Substitutions in an antibody Fv designed against HxlR

The target was HxlR, a bacterial transcriptional activator of the helix-turn-helix type. Its binding site was largely helical, combining aromatic and aliphatic side chains with acidic and basic ones, and it extended into neighbouring loops and the C-terminal tail. All structures and binding effects reported here came from computation, and none was measured.

Target sequence: MAQKSFEDYMECPFHLAMSVLEGRWKFAILYVLSARGTLRFKELERSVPGISTRMLTKELKHLESHGIVRRVPYATVPPKVEYSLTDIGISVSPVIDEISKWGEQYLASVDPSTS

Starting Fv sequence: VH: QVQLVQSGAEVKKPGSSVKVSCKASGGNVKYRSISWVRQAPGQGLEWMGWILSVSGWINYAQKFQGRVIITADESSNTAYMELNSLKSEDTAVYYCAKHRRFSLSLTKGSEYDGLDIWGQGTMVTVSS VL: DIVLTQTPLSLPVSLGDQASISCRSSQSLVDNKGNTYLHWYLQKPGQSPKLLIYKVSERYSGVPDRFSGSGSGTDFTLKISRVEAEDLGVYFCSQFDFFTGSTFGAGTKLELK

Predicted starting complex, target first:
Amino acid sequence: MAQKSFEDYMECPFHLAMSVLEGRWKFAILYVLSARGTLRFKELERSVPGISTRMLTKELKHLESHGIVRRVPYATVPPKVEYSLTDIGISVSPVIDEISKWGEQYLASVDPSTS
Amino acid sequence: QVQLVQSGAEVKKPGSSVKVSCKASGGNVKYRSISWVRQAPGQGLEWMGWILSVSGWINYAQKFQGRVIITADESSNTAYMELNSLKSEDTAVYYCAKHRRFSLSLTKGSEYDGLDIWGQGTMVTVSS
Amino acid sequence: DIVLTQTPLSLPVSLGDQASISCRSSQSLVDNKGNTYLHWYLQKPGQSPKLLIYKVSERYSGVPDRFSGSGSGTDFTLKISRVEAEDLGVYFCSQFDFFTGSTFGAGTKLELK
Repeated sequence: MAQKSFEDYMECPFHLAMSVLEGRWKFAILYVLSARGTLRFKELERSVPGISTRMLTKELKHLESHGIVRRVPYATVPPKVEYSLTDIGISVSPVIDEISKWGEQYLASVDPSTS
Repeated sequence: QVQLVQSGAEVKKPGSSVKVSCKASGGNVKYRSISWVRQAPGQGLEWMGWILSVSGWINYAQKFQGRVIITADESSNTAYMELNSLKSEDTAVYYCAKHRRFSLSLTKGSEYDGLDIWGQGTMVTVSS
Repeated sequence: DIVLTQTPLSLPVSLGDQASISCRSSQSLVDNKGNTYLHWYLQKPGQSPKLLIYKVSERYSGVPDRFSGSGSGTDFTLKISRVEAEDLGVYFCSQFDFFTGSTFGAGTKLELK
């Protein structure tokens, strides 16, 4: 029987999506950018409670490298860098909302007092 | 029916700390957004912070940042609010309360309904 | 912080009167999705606050239909069409913002003349 390679696994659309989107902080960052639009790093950091500077840097680099977040540096005085969702980044929103909708349904099944 | 039962009244000296408990029954604290609100004698309501334990979101009012710690313990089904470096101005009734509905949405708008279930309140007196 | 200014601070009434309480916000409470998280509470003496109205105009379960909420943007109103004895107490407006938290108005005491 043929052994599945790592490359075969990574070509699966579901696993590709999970490799891009997994993690506690990515949902929070996507939510904040969706809710507030274009933000500078410090504004984003203040908007995601409990995130460290180092963790936010790491997560933004990951999201930028996969085309989910746009980073735009401006050569102004003083200099500024803005972050926003790309078109592909925005297109993830309905998917996450469906997961959240299922999560609310699941919560109601395990804790009926939430309905 | 969800109920929130708070710990009893406390008398504290300035400079000390207080930790108020809020035990939930009829529902799971893990899945709830819990706010803490205080009321000094004869005064209005003052929001202190909130926690959504399942997602790890915690937010503090700027006035209390650095002095307040809000936590939840799933095993005891209890939320906690700890206020440090107490002053006489911290004399108040402290309430825990849950949001009616609290949900996040990236497309259509979130639900942040009002606080529908309140604890009975905990009087904290800081005598100078 | 978002400041909520309530007027009047004291509202003397006779039973059966119509009452109107104003809440003005220092900035618009409409988020970028068009939602407004403005709520109203009643606190009777010696009791915890009770939710009356959430999201501007939604009546909480068990709240009589003589209570109504309205408004948009920065200006909000709670109306009581016919005041009853059980309606006496202090009314608070409140707003919630996911990122900056919640604030309350100073309260309006509804009391008998």

Residues were numbered sequentially along each chain, without an antibody numbering scheme. In the starting model, heavy-chain CDR-H3 lay against target Phe27, Tyr31 and the helix running from Ser93 to Glu104. CDR-H1 met the target's tail, CDR-H2 lay near target Arg24 and Pro49, and the light chain contacted the region around target Ala35. Each variant was made from, and compared with, the best design so far, termed the template.

With valine in place of heavy-chain Leu104, in CDR-H3, the Fv was predicted to bind less tightly. The leucine had packed against the rings of target Phe27 and Tyr31, whereas the variant could not be placed on the target with confidence. Valine is shorter and branches closer to the backbone, so it may have fitted this aromatic surface less well. Leucine was retained.

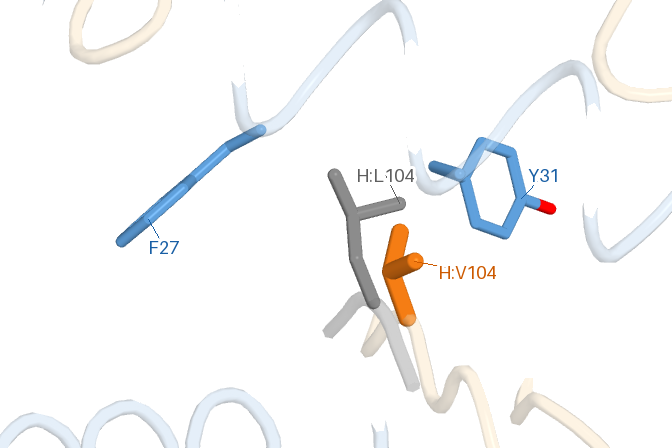
Valine in place of heavy-chain Leu104, with the old side chain in gray, the new one in orange, and target Phe27 and Tyr31 in blue. Here and below, any dashes link polar atoms that lie close in one sampled model; the text goes by what most predictions agree on, which may be fewer bonds.

Serine in place of light-chain Phe99, in CDR-L3, was predicted to strengthen binding. The phenylalanine had lain against target Tyr31, Val32, Ala35, Arg36 and Ser47. Serine kept only the contact with Ser47 and added a hydrogen bond to that residue's backbone. Elsewhere, heavy-chain Trp57 exchanged target Pro49 for Trp25, heavy-chain Trp50 took up Pro49, and heavy-chain Ile58 formed a backbone hydrogen bond with target Gly50. A small polar residue probably suited this partly polar edge, and removing the ring may have let CDR-H2 settle differently. This variant became the template.

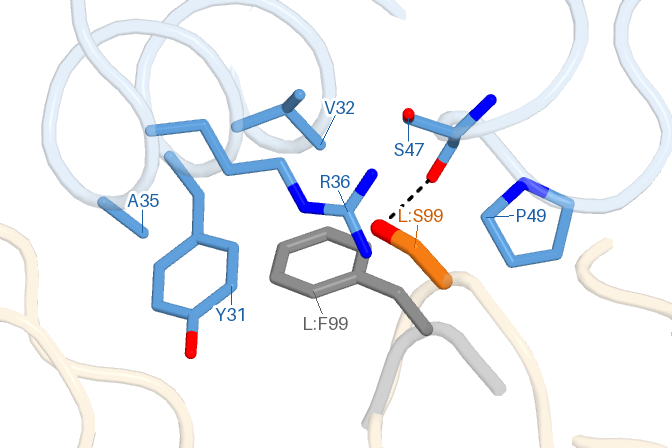
Serine in place of light-chain Phe99, with target Tyr31, Val32, Ala35, Arg36, Ser47 and Pro49.

Tyrosine in place of heavy-chain Leu104 yielded an Fv that was modelled to grip the target far less firmly. No reliable binding geometry emerged to replace the leucine's packing on target Phe27 and Tyr31. Although aromatic rings often pack well together, a larger, rigid side chain with a hydroxyl may not have fitted here. Together with the valine result, this suggested a narrow tolerance of size and shape, and the template was kept.

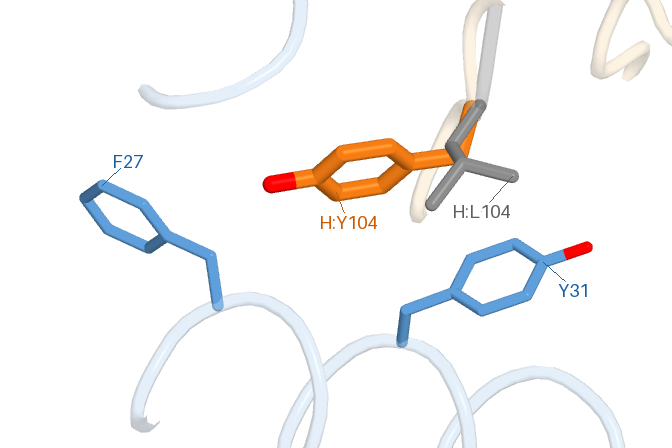
Tyrosine in place of heavy-chain Leu104, with target Phe27 and Tyr31.

After threonine was put in place of heavy-chain Asn28 and isoleucine in place of heavy-chain Leu106, the computed affinity was higher. In CDR-H1, threonine preserved the backbone hydrogen bond to target Asp111 and added another, a natural role for a hydroxyl beside a carboxylate. In CDR-H3, isoleucine reproduced the leucine's packing on target Phe27, Leu30, Tyr31, Ser93 and Ile96, along with its backbone hydrogen bonds to Ser34 and Asp97. Heavy-chain Lys108 gained a salt bridge to target Glu98, while heavy-chain Trp57 lost contact with target Phe27. The new polar contacts offered a plausible explanation, but neither substitution could be credited separately. Both were carried forward.

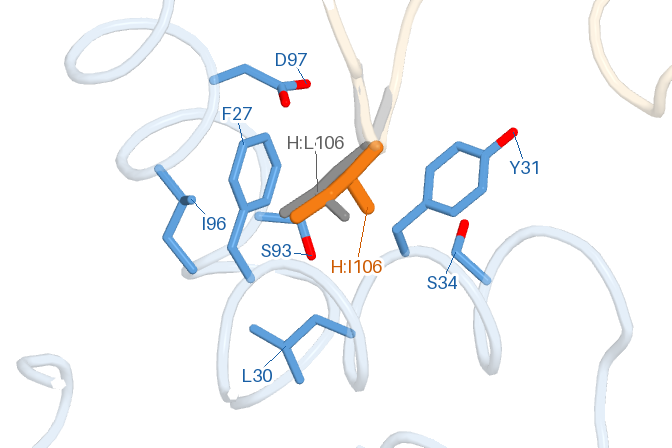
Isoleucine in place of heavy-chain Leu106, with target Phe27, Leu30, Tyr31, Ser34, Ser93, Ile96 and Asp97.

Leucine in place of light-chain Phe98, together with alanine in place of light-chain Ser99, appeared in the models to compromise binding severely. In the template, Phe98 covered a nonpolar patch formed by target Ala28, Tyr31, Val32 and Pro49, and Ser99 bonded to the backbone of target Ser47. The variant's position on the target was uncertain. It had given up both a broad ring and a hydroxyl, and either loss could have contributed. Neither substitution was adopted.

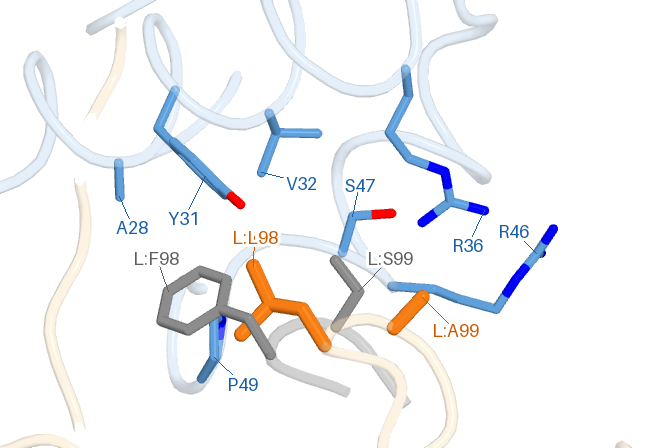
Leucine and alanine in place of light-chain Phe98 and Ser99, with target Ala28, Tyr31, Val32, Arg36, Arg46, Ser47 and Pro49.

With tyrosine in place of light-chain Phe98, the Fv was expected to bind much less tightly. The phenylalanine's contacts with target Ala28, Tyr31, Val32 and Pro49 gave way to a complex too uncertain to interpret. Tyrosine differs only by a hydroxyl, which suggested that the patch had little room for one or no partner to satisfy it. Phenylalanine stayed in the template.

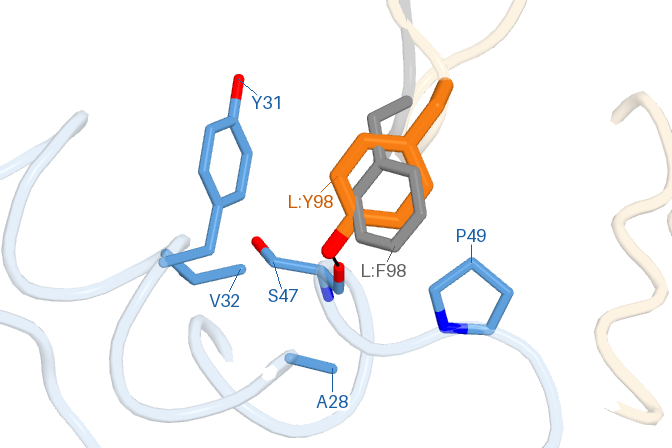
Tyrosine in place of light-chain Phe98, with target Ala28, Tyr31, Val32, Ser47 and Pro49.

Aspartate in place of heavy-chain Thr107, in CDR-H3, was predicted to weaken binding. Threonine had packed on target Ser93 and Pro94 and bonded to target Asp97 through both its backbone and its side chain. Aspartate kept the packing and the backbone bond, but replaced the side-chain bond with a negative charge close to that of Asp97. Repulsion between the carboxylates was the likely cause. Heavy-chain Thr28 also lost a hydrogen bond to target Asp111, while heavy-chain Asn59 gained contact with target Pro49. Threonine was retained.

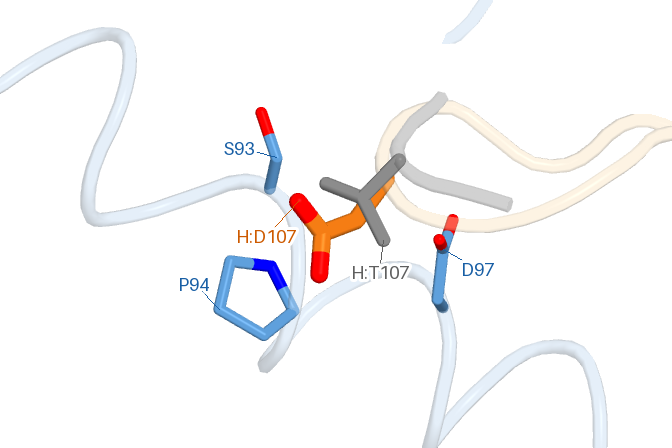
Aspartate in place of heavy-chain Thr107, with target Ser93, Pro94 and Asp97.

Tyrosine in place of heavy-chain Gly27 and glycine in place of heavy-chain Ile58 yielded an Fv with a firmer predicted grip. Position 27, in CDR-H1, only grazed target Asp111 and Ser113 before and after. At position 58, in CDR-H2, backbone hydrogen bonding extended from target Gly50 to Pro49 as well. Heavy-chain Trp57 gained a hydrogen bond to the backbone of target Arg24, and heavy-chain Arg32 gained one to the backbone of target Asp111, plus packing on target Leu107. Glycine's flexibility may have let CDR-H2 follow the target loop more closely, although tyrosine could also have contributed by reshaping CDR-H1. Both substitutions entered the template.

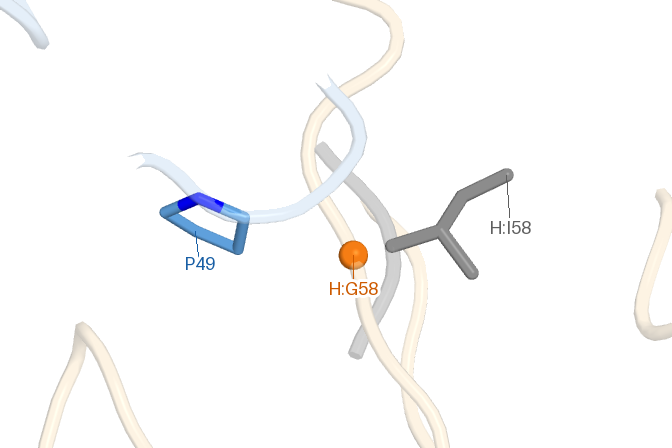
Glycine in place of heavy-chain Ile58, with target Pro49.

After isoleucine was put in place of both heavy-chain Lys30 and heavy-chain Val54, the computed affinity was about the same. Position 30, in CDR-H1, made no consistent contact with the target as either residue. In CDR-H2, Val54 had formed a backbone hydrogen bond with target Arg24, whereas isoleucine only brushed that residue. Both side chains seemed peripheral to the interface, and the template was left unchanged.

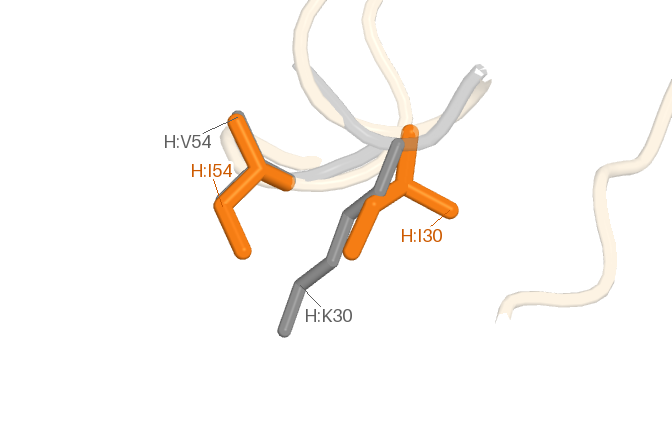
Isoleucine in place of heavy-chain Val54 and Lys30, with no target residue near enough to be drawn.

Isoleucine in place of heavy-chain Gly58, combined with phenylalanine in place of heavy-chain Ile106, appeared to reduce modelled binding sharply. Restoring Ile58 removed the backbone bond with target Pro49. Phe106 packed on the same target residues as isoleucine, plus Ser34, but lost the backbone hydrogen bond to Ser34. The bond from heavy-chain Trp57 to target Arg24 and the salt bridge from heavy-chain Lys108 to target Glu98 also disappeared. New hydrogen bonds from heavy-chain Ser110 to target Tyr31 and from light-chain Asn32 to target Ala35 evidently did not compensate. The added bulk may have displaced both loops, but the two effects could not be separated. The variant was discarded.

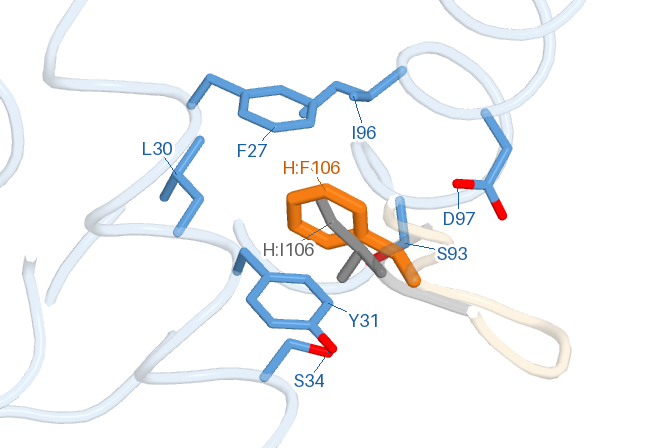
Phenylalanine in place of heavy-chain Ile106, with target Phe27, Leu30, Tyr31, Ser34, Ser93, Ile96 and Asp97.

With valine in place of heavy-chain Leu104 and asparagine in place of heavy-chain Thr107, the Fv was predicted to bind far less tightly. Valine still touched target Phe27 and Tyr31. Asparagine kept both hydrogen bonds to target Asp97, but its packing shifted from Pro94 to Asp97. Between them, heavy-chain Ile106 lost its packing on target Ile96 and its backbone bond to target Ser34, and farther away heavy-chain Arg32 lost its bond to the backbone of target Asp111. These changes suggested a poorer seating of CDR-H3. Valine alone had been unfavourable in an earlier template, so asparagine's share remained uncertain. Neither substitution was kept.

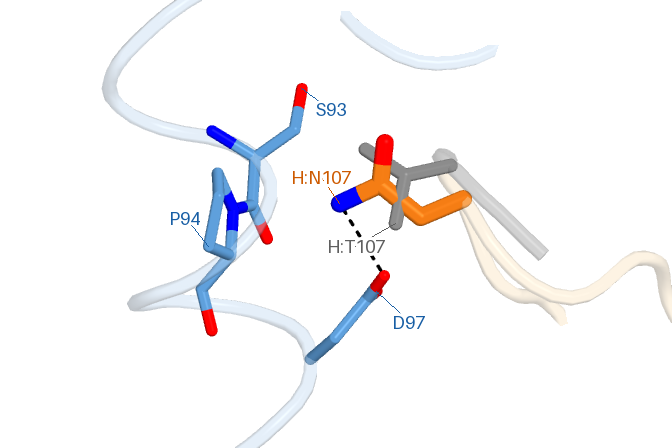
Asparagine in place of heavy-chain Thr107, with target Ser93, Pro94 and Asp97.

Proline in place of heavy-chain Trp57, with isoleucine in place of heavy-chain Leu104, was predicted to weaken binding greatly. The tryptophan had packed on target Trp25, Phe27 and Ala28 and donated a hydrogen bond to the backbone of Arg24, while the leucine met target Phe27 and Tyr31. The variant had no dependable modelled orientation. Proline offers neither a broad surface nor a donor, and isoleucine shares valine's branching near the backbone, so either could have been responsible. The template was retained.

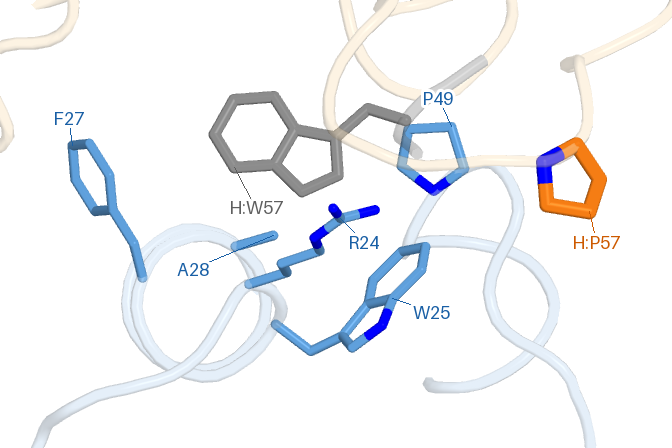
Proline in place of heavy-chain Trp57, overlaid on the template's pose, with target Arg24, Trp25, Phe27, Ala28 and Pro49.

Leucine in place of heavy-chain Thr107 and tyrosine in place of light-chain Phe98 yielded an Fv with a much weaker computed grip. Its placement was unresolved, so no new contacts could be assigned. Leucine cannot make threonine's side-chain hydrogen bond to target Asp97, and tyrosine again brought a hydroxyl to the nonpolar patch around target Val32. Because the tyrosine alone had produced a large predicted loss, the result said little about leucine. Neither was carried forward.

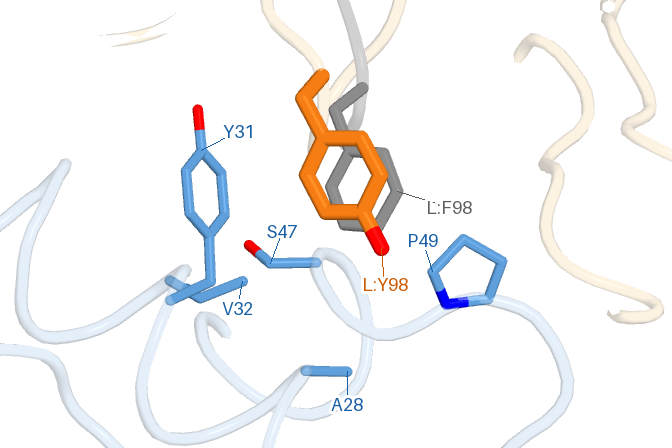
Tyrosine in place of light-chain Phe98, with target Ala28, Tyr31, Val32, Ser47 and Pro49.

After serine was put in place of both heavy-chain Trp57 and light-chain Phe98, the predicted affinity was far lower. The two rings had covered adjoining surfaces, from target Trp25 and Phe27 through Ala28 to Tyr31, Val32 and Pro49. No credible complex was obtained without them. Small polar side chains probably left this hydrophobic area poorly covered, though the cost of each was not isolated. The template stood.

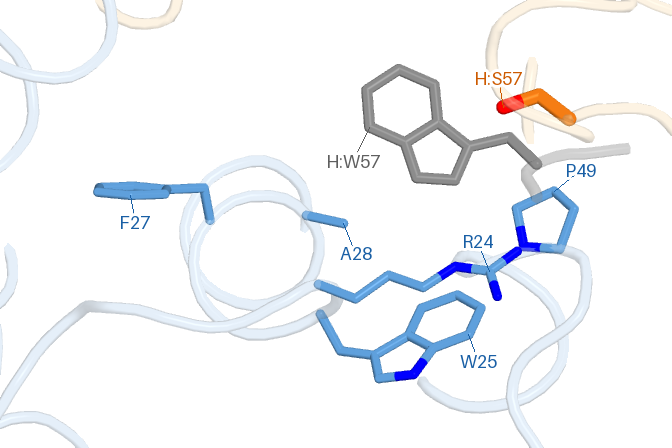
Serine in place of heavy-chain Trp57, with target Arg24, Trp25, Phe27, Ala28 and Pro49.

The best design overall carried heavy-chain Tyr27, Thr28, Gly58 and Ile106 and light-chain Ser99. It was predicted to bind far better than the starting Fv, and its interface was modelled with confidence.

Final Fv sequence: VH: QVQLVQSGAEVKKPGSSVKVSCKASGYTVKYRSISWVRQAPGQGLEWMGWILSVSGWGNYAQKFQGRVIITADESSNTAYMELNSLKSEDTAVYYCAKHRRFSLSITKGSEYDGLDIWGQGTMVTVSS VL: DIVLTQTPLSLPVSLGDQASISCRSSQSLVDNKGNTYLHWYLQKPGQSPKLLIYKVSERYSGVPDRFSGSGSGTDFTLKISRVEAEDLGVYFCSQFDFSTGSTFGAGTKLELK

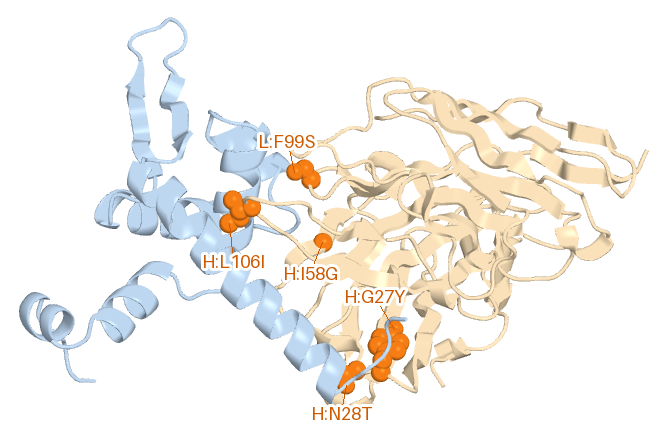
The final complex, with the target in pale blue, the Fv in pale orange, and side chains that differ from the start as orange spheres.

The predictions favoured closely fitted hydrophobic side chains around target Phe27, Ala28 and Tyr31: leucine at heavy-chain 104, isoleucine or leucine at heavy-chain 106, and phenylalanine at light-chain 98. Tryptophan at heavy-chain 57 completed this core, although it was only ever replaced alongside another residue. At the margin, the models preferred small residues, with serine at light-chain 99 against target Ser47 and, as part of a paired change, glycine at heavy-chain 58 against target Pro49 and Gly50.

The target's acidic residues were matched in the best model by hydroxyls and positive charges. Heavy-chain Ser105 and Thr107 met target Asp97, heavy-chain Lys108 met target Glu98, heavy-chain Arg101 and Ser103 met target Glu104, and heavy-chain Thr28 and Arg32 met target Asp111. The predictions argued against a negative charge at heavy-chain 107, a smaller or bulkier residue at heavy-chain 104, an added hydroxyl at light-chain 98, and a bulky ring at light-chain 99.